Mutations in a minibinder against a cold-shock domain protein

The target was a cold-shock DNA-binding domain protein. Its binding site ran across several strands and the adjoining loops, mixing an exposed leucine with small polar, acidic and basic residues.

Target sequence: MQATVSRYDEASRSGTVLTDTGVEYPFSAGEMAGTPVRSFRTGQRVRIETSGSGAGTVISKIDFITLH

Starting minibinder, 79 residues: GNGHEGDYPPADLLIFFRIVARRVRRAAAAGEPPSPSTRALVRVALRLARENRRSMRRLGTARQRREFRRLVRLFRRAA

Structure prediction before any mutation:
């Protein structure tokens, strides 16, 4: 699903995203799977995947949306 | 992908703006000031508005440009 980075702290490499449905999820770039991701910036469009349900929902993946 | 949000398509920018606007309006309807998290979103939205004003003028439809101006006014009052 698509979202926007709503808060990001470079030192901790953590922040929040705001989904296009208005839900905020916390994330930590250091805990995401995969290779180094570029620094995030507030206002940046991202694609996310979530796991779990209800109050246990967490972000499992976050990637830049690349413009073609 | 860039270090500047100037690449924000008008439609995508307004999706984000509408979400922020809903939160601002919800607080106002409750007779409450915006929460700290809502105020942070307003600051992001206002920065994006400054960075994308030219793009919105050049690429947005008349309807999109009117909505952009209306929502920026709302955010300035809520800031």
């Amino acid at each position: 699903m698509q979202a926007t980075v709503s808060r990001y702290d470079e030192a901790s490499r953590s922040g929040t995203v705001l989904t296009d449905t208005g839900v905020e999820y916390p994330f930590s770039a250091g805990e995401m799977a995969g290779t180094p991701v570029r620094s995030f910036r507030t206002g940046q469009r991202v694609r996310i995947e979530t796991s779990g349900s209800g109050a246990g929902t967490v972000i499992s993946k976050i990637d830049f949306i690349t413009l073609h | 992908g860039n270090g500047h949000e100037g690449d924000y398509p008008p439609a995508d920018l307004l999706i984000f703006f509408r979400i922020v606007a809903r939160r601002v309006r919800r607080a106002a309807a409750a007779g409450e000031p915006p929460s700290p998290s809502t105020r942070a979103l307003v600051r992001v939205a206002l920065r994006l508005a400054r960075e994308n004003r030219r793009s919105m003028r050049r690429l947005g439809t008349a309807r999109q440009r009117r909505e952009f101006r209306r929502l920026v006014r709302l955010f300035r009052r809520a800031a």

At the outset, the binder's first helix laid I15, F16 and I19 over target T4, L18, D20 and G22, while its R23 paired with target E24. The second helix reached from target L18 to R41, T42 and G43, and Y8, in the binder's N-terminal loop, rested against target R45.

All structures and effects described here were model predictions, with no experimental test. Each variant was built on and compared with the best design so far, called the reference.

The predicted grip of the L41R variant on the target loosened. L41, in the binder's second helix, had rested on target L18, and with arginine there the complex could not be modelled reliably. A charged group was probably a poor substitute in this leucine-to-leucine contact.

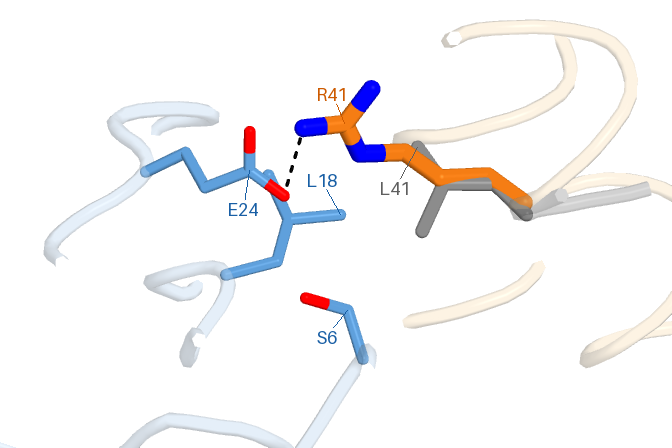
L41R beside target S6, L18 and E24, with the old side chain in gray, the new one in orange and target residues in blue. The close-ups each come from a single predicted structure, whose polar contacts are dashed; the text counts only contacts that most of the models share.

Under E5L, the computed affinity moved upward. The glutamate, in the binder's N-terminal loop, had only grazed target R41, T42 and Q44. Leucine found no lasting partner, and the binder settled into a shifted position, so direct contacts did not explain the gain. This variant became the reference.

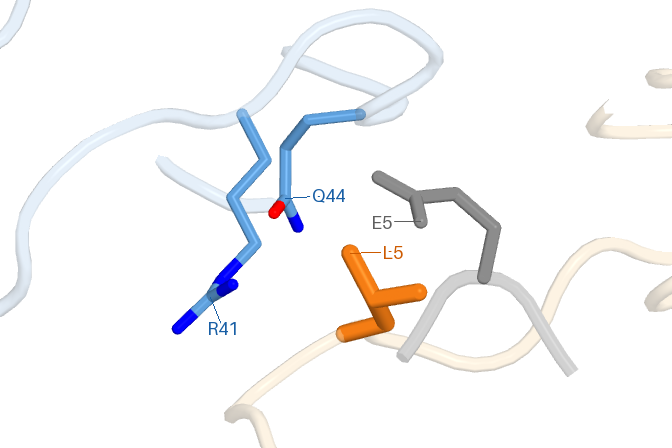
E5L near target R41 and Q44, with the old binder superposed on the new pose.

The binder bearing H4E/I19N fell far short of the reference in the model. Loop residue H4 had no regular contact with the target, whereas binder I19 had covered target L18, D20 and G22. No dependable binding mode emerged. A polar amide against L18 was the likelier problem, although the two mutations were not separated.

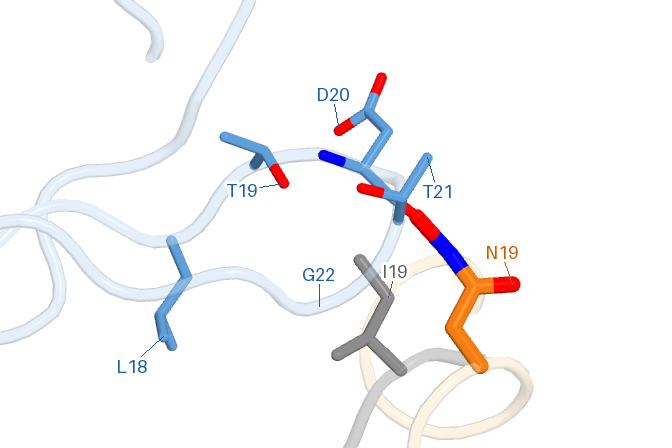
I19N against the target stretch from L18 to G22.

The consequence of I19Y was weaker predicted binding. Isoleucine had fitted against target L18, D20 and G22, but with tyrosine the binder's placement became uncertain. The aromatic ring may have been too large for a spot where the first helix ran close to the target.

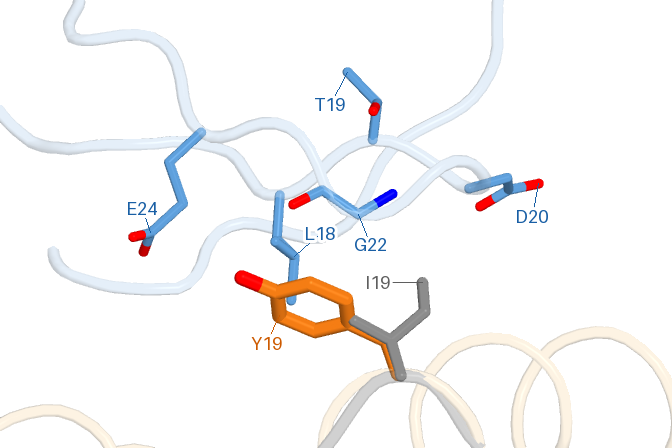
I19Y overlaid on the earlier pose, near target L18, D20, G22 and E24.

For D7Y/I19L/L48Y, the computed verdict was a severely impaired binder. Loop residue D7 had brushed target L67 and H68, binder I19 had sat on the patch around target L18, and L48 in the second helix had lain against target G43. The variant gave no trustworthy complex. Added bulk or altered branching could have spoiled the fit, but no single mutation could be blamed.

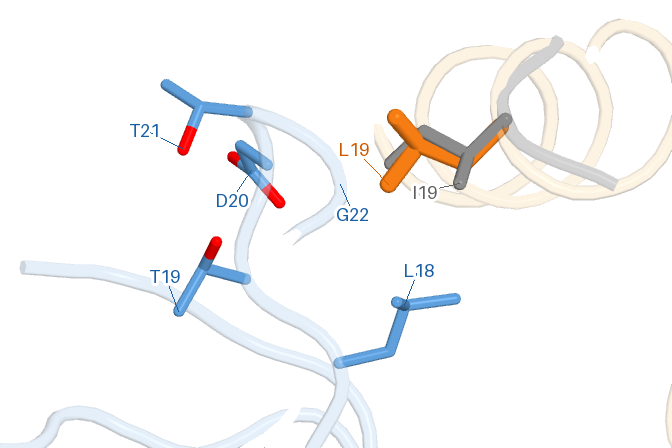
I19L overlaid on the earlier pose, alongside target L18 through G22.

The modelled grip of the G6S/I19T variant slackened. G6, in the binder's loop, had no stable partner, and the contacts of position 19 with target L18, D20 and G22 could no longer be assigned with confidence. Threonine kept isoleucine's branching but brought a hydroxyl, which plausibly suited L18 less well. Lost loop flexibility may also have contributed.

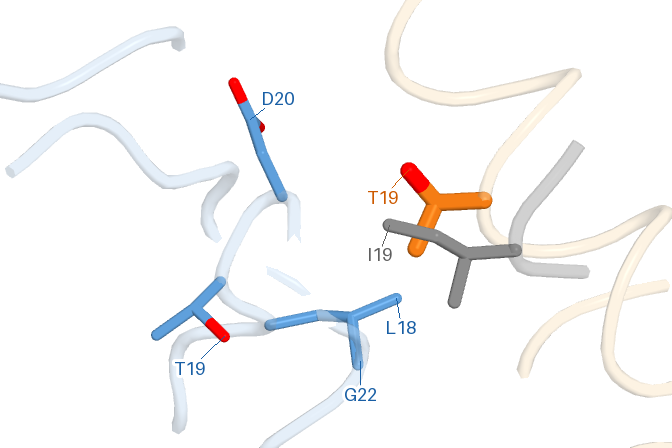
I19T facing target L18, T19, D20 and G22.

Under R23Y, the predicted affinity dropped sharply. In the reference, this first-helix arginine formed a salt bridge with target E24 and a hydrogen bond to the backbone of target G22. Tyrosine lacked both its charge and its flexible reach, which may be why no convincing complex was obtained.

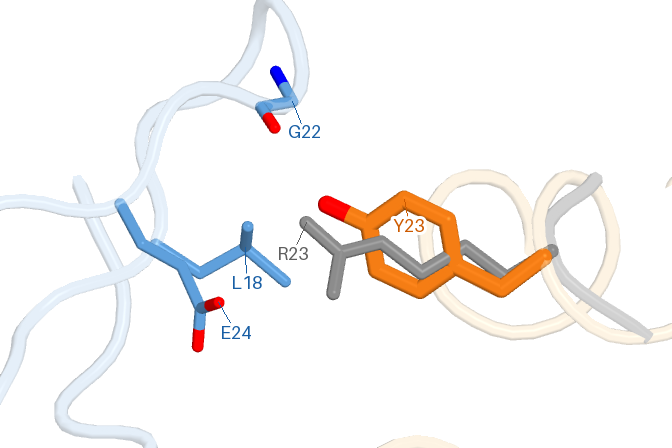
R23Y placed on the earlier pose, beside target L18, G22 and E24.

The binder bearing R23E was predicted to perform far below the reference. It too had no well-defined position on the target. Glutamate could not donate arginine's hydrogen bond to target G22, and it presumably turned the attraction to target E24 into repulsion.

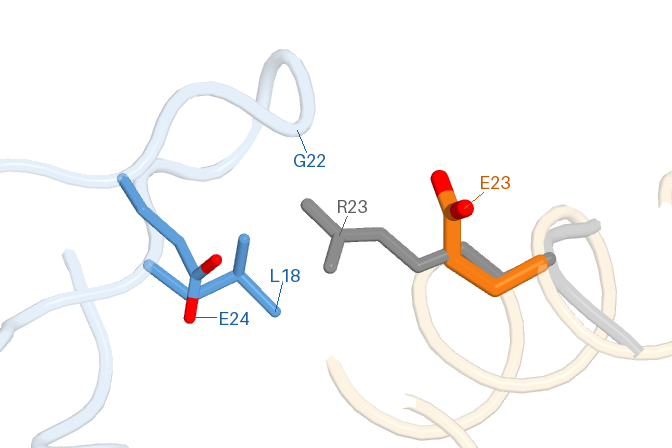
R23E placed on the earlier pose, beside target L18, G22 and E24.

The result of I15N/I19N/S37W was greatly weakened binding in the model. The two first-helix isoleucines had together covered target L18, D20 and G22, while S37 in the second helix had no steady contact. The variant could not be placed reliably. Stripping nonpolar surface from the first helix was a reasonable explanation, though the tryptophan's share remained unknown.

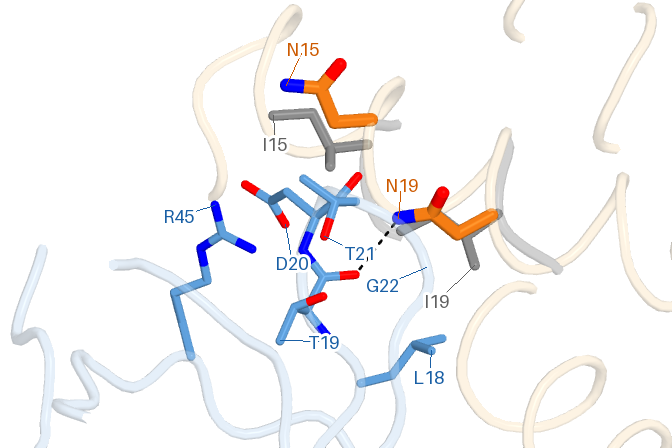
I15N and I19N with target L18 through G22 and R45.

For I19V/V44T, the computed verdict was a greatly improved binder. The smaller V19 still met target L18 and D20 but no longer reached G22. In the second helix, V44 had leaned on target T42, whereas threonine only skimmed T42 and S6. The binder shifted, and its Y8 traded a hydrogen bond to target T4 for packing against T42 and hydrogen bonds to the T42 and Q44 backbone. Binder D12 lost its salt bridge to target R45, and binder I15 left target D20. A shorter side chain at 19 may have allowed better seating, but the gain belonged to the pair, and both mutations were carried forward.

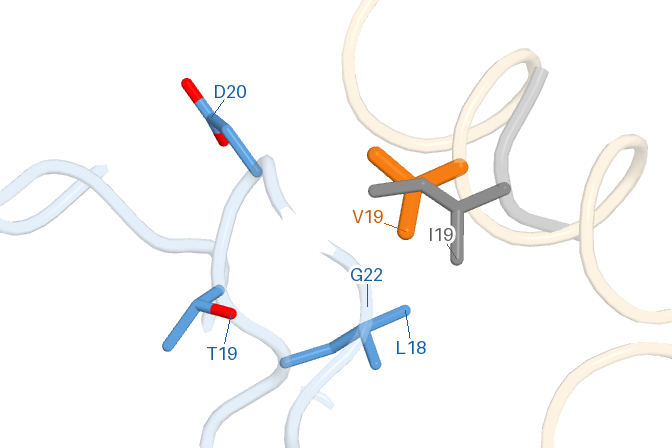
I19V facing target L18, T19, D20 and G22.

The predicted hold of the L41K variant loosened. Lysine kept leucine's contact with target L18 and also lay against target E24, forming a salt bridge. However, binder R23 lost its own bridge to E24, and binder R22 lost a hydrogen bond to the backbone of target D20. The new ion pair apparently displaced existing interactions and, as with arginine, put a charge where leucine served better.

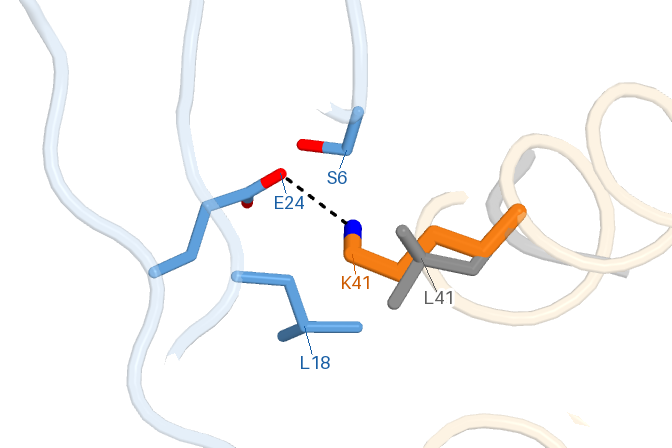
L41K beside target S6, L18 and E24.

Under H4D/V19I, the modelled affinity moved downward. Binder position 4 only grazed target R41 before and after, and isoleucine touched target L18 and D20 just as valine had. The contacts therefore offered no explanation. The result was consistent with a preference for valine at 19, though the aspartate could also have been responsible.

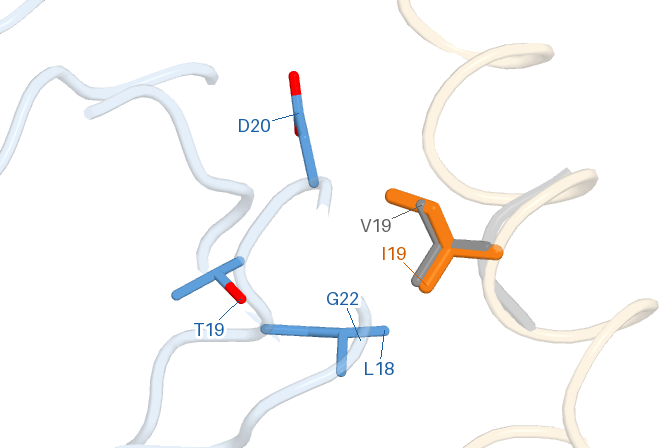
V19I facing target L18, T19, D20 and G22.

The binder bearing R23A trailed the reference by a wide margin in the prediction. Truncation removed the group that had paired with target E24, and the binding mode became uncertain. Since small, aromatic and acidic replacements had all fared badly, the likely cause was the loss of arginine's long, positive, hydrogen-bonding side chain.

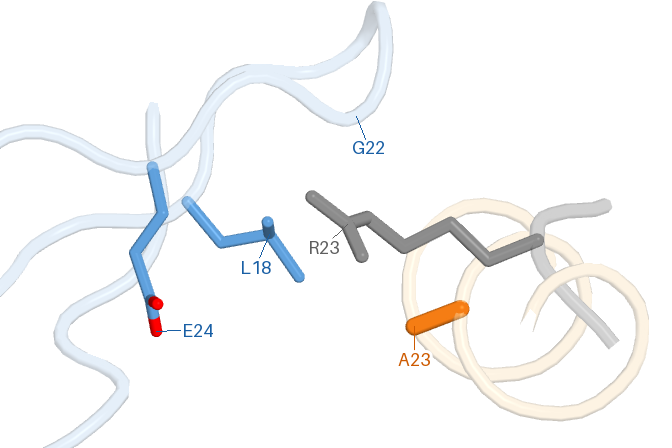
R23A near target L18, G22 and E24.

The consequence of L5F was essentially preserved binding in the model. Binder L5 had hydrogen-bonded to target R41 through its main chain, while phenylalanine made only glancing contact with that residue. The ring seemed to find little to engage from this loop position, and the reference kept leucine.

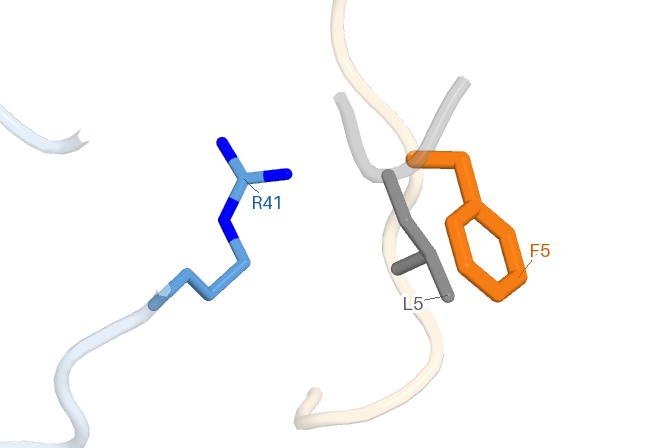
L5F next to target R41.

For L5A/L48K, the predicted verdict was a much poorer binder. A5 lost the loop's main-chain hydrogen bond to target R41. Binder L48 had covered target T42 and G43, whereas lysine lay against T42 alone and hydrogen-bonded to its backbone. Meanwhile binder Y8 lost both its packing and its hydrogen bond with T42. Lysine may have competed with Y8 for that spot, although the alanine's effect was not isolated.

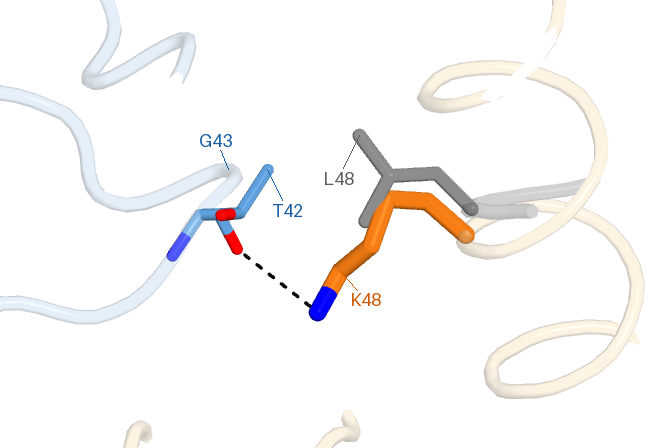
L48K against target T42 and G43.

The computed grip of the Y8L/R22W/A40R variant tightened. In the binder's loop, Y8 had spread across target R41 through Q44 with hydrogen bonds to their backbone, while leucine simply rested on G43. In the first helix, W22 gave up arginine's hydrogen bond to the target D20 backbone and lightly touched T21 and G22. Position 40, in the second helix, had no steady contact either way. Binder D7 gained a salt bridge to target R41, while binder R23 lost its bridge to target E24 and binder L48 left target G43. The new ion pair may have helped, but with so much lost, the contacts did not readily explain the gain. All three mutations entered the reference.

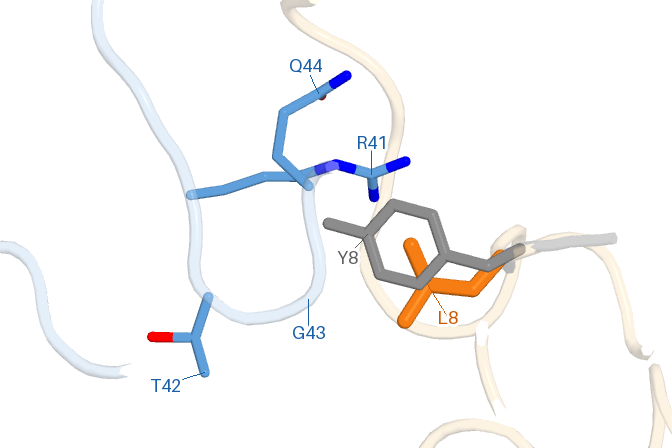
Y8L alongside target R41, T42, G43 and Q44.

Under F16P/L48M, the expected affinity fell steeply. Binder F16 had spanned target T4 and L18, but proline reached only T4. Methionine kept leucine's contact with target T42. A new salt bridge from binder R40 to target E24 and packing of binder T44 against target S6 did not compensate. Proline was the stronger suspect, since it removed an aromatic contact and tends to disrupt helices.

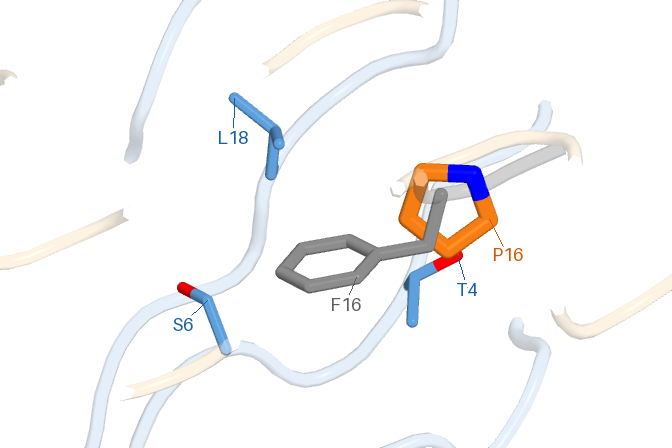
F16P near target T4, S6 and L18.

The binder bearing N2Y/L8V/R40K was predicted to perform much like the reference. Loop position 2 remained without a regular partner, and valine rested on target G43 as leucine had. Binder K40 came near the like-charged target R7, where arginine had made no steady contact, and binder D7 lost its bridge to target R41. These changes were either minor or offset one another, and the mutations were not kept.

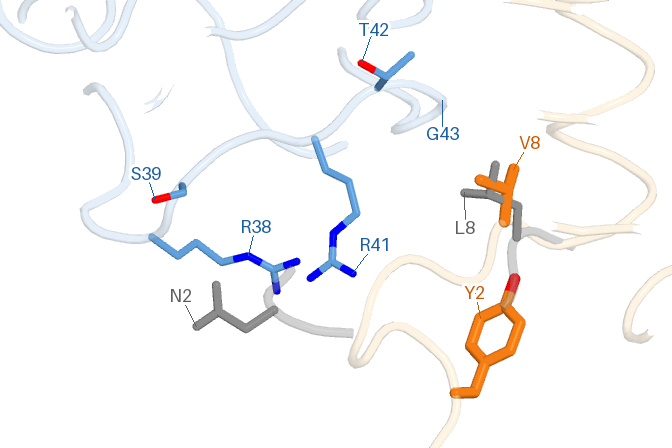
L8V and N2Y with target R38, S39, R41, T42 and G43.

The best design overall carried E5L/Y8L/I19V/R22W/A40R/V44T. It was predicted to bind far better than the starting design, with a confidently modelled interface.

Final sequence: GNGHLGDLPPADLLIFFRVVAWRVRRAAAAGEPPSPSTRRLVRTALRLARENRRSMRRLGTARQRREFRRLVRLFRRAA

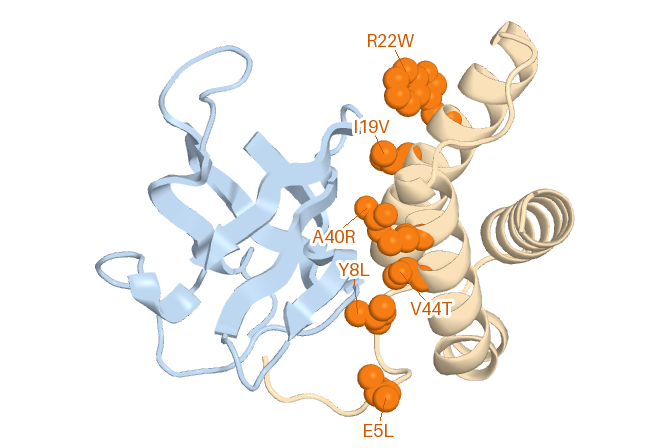
The whole final complex, with the target in pale blue, the binder in pale orange and side chains that differ from the start as orange spheres.

Taken together, the predictions favored nonpolar cover for target L18, supplied by binder F16, V19 and L41. Position 19 did best with compact valine, which arrived together with threonine at 44. Binder position 23 called for arginine near target G22 and E24, although the final model retained only its hydrogen bond to the G22 backbone. Across the site, binder L48 lay on target T42, an aliphatic residue at 8 covered target G43, and binder D12 and I15 rested against target R45. Target R41 was held by the main chain of binder H4 and by an apparently dispensable salt bridge from binder D7, while binder position 5 accepted leucine or phenylalanine.

The predictions disfavored a positive charge at binder position 41, tyrosine at 19 and every replacement tried for R23. With less certainty, because these came in combinations, they also argued against polar residues at 15 and 19, proline at 16, and lysine or tyrosine at 48.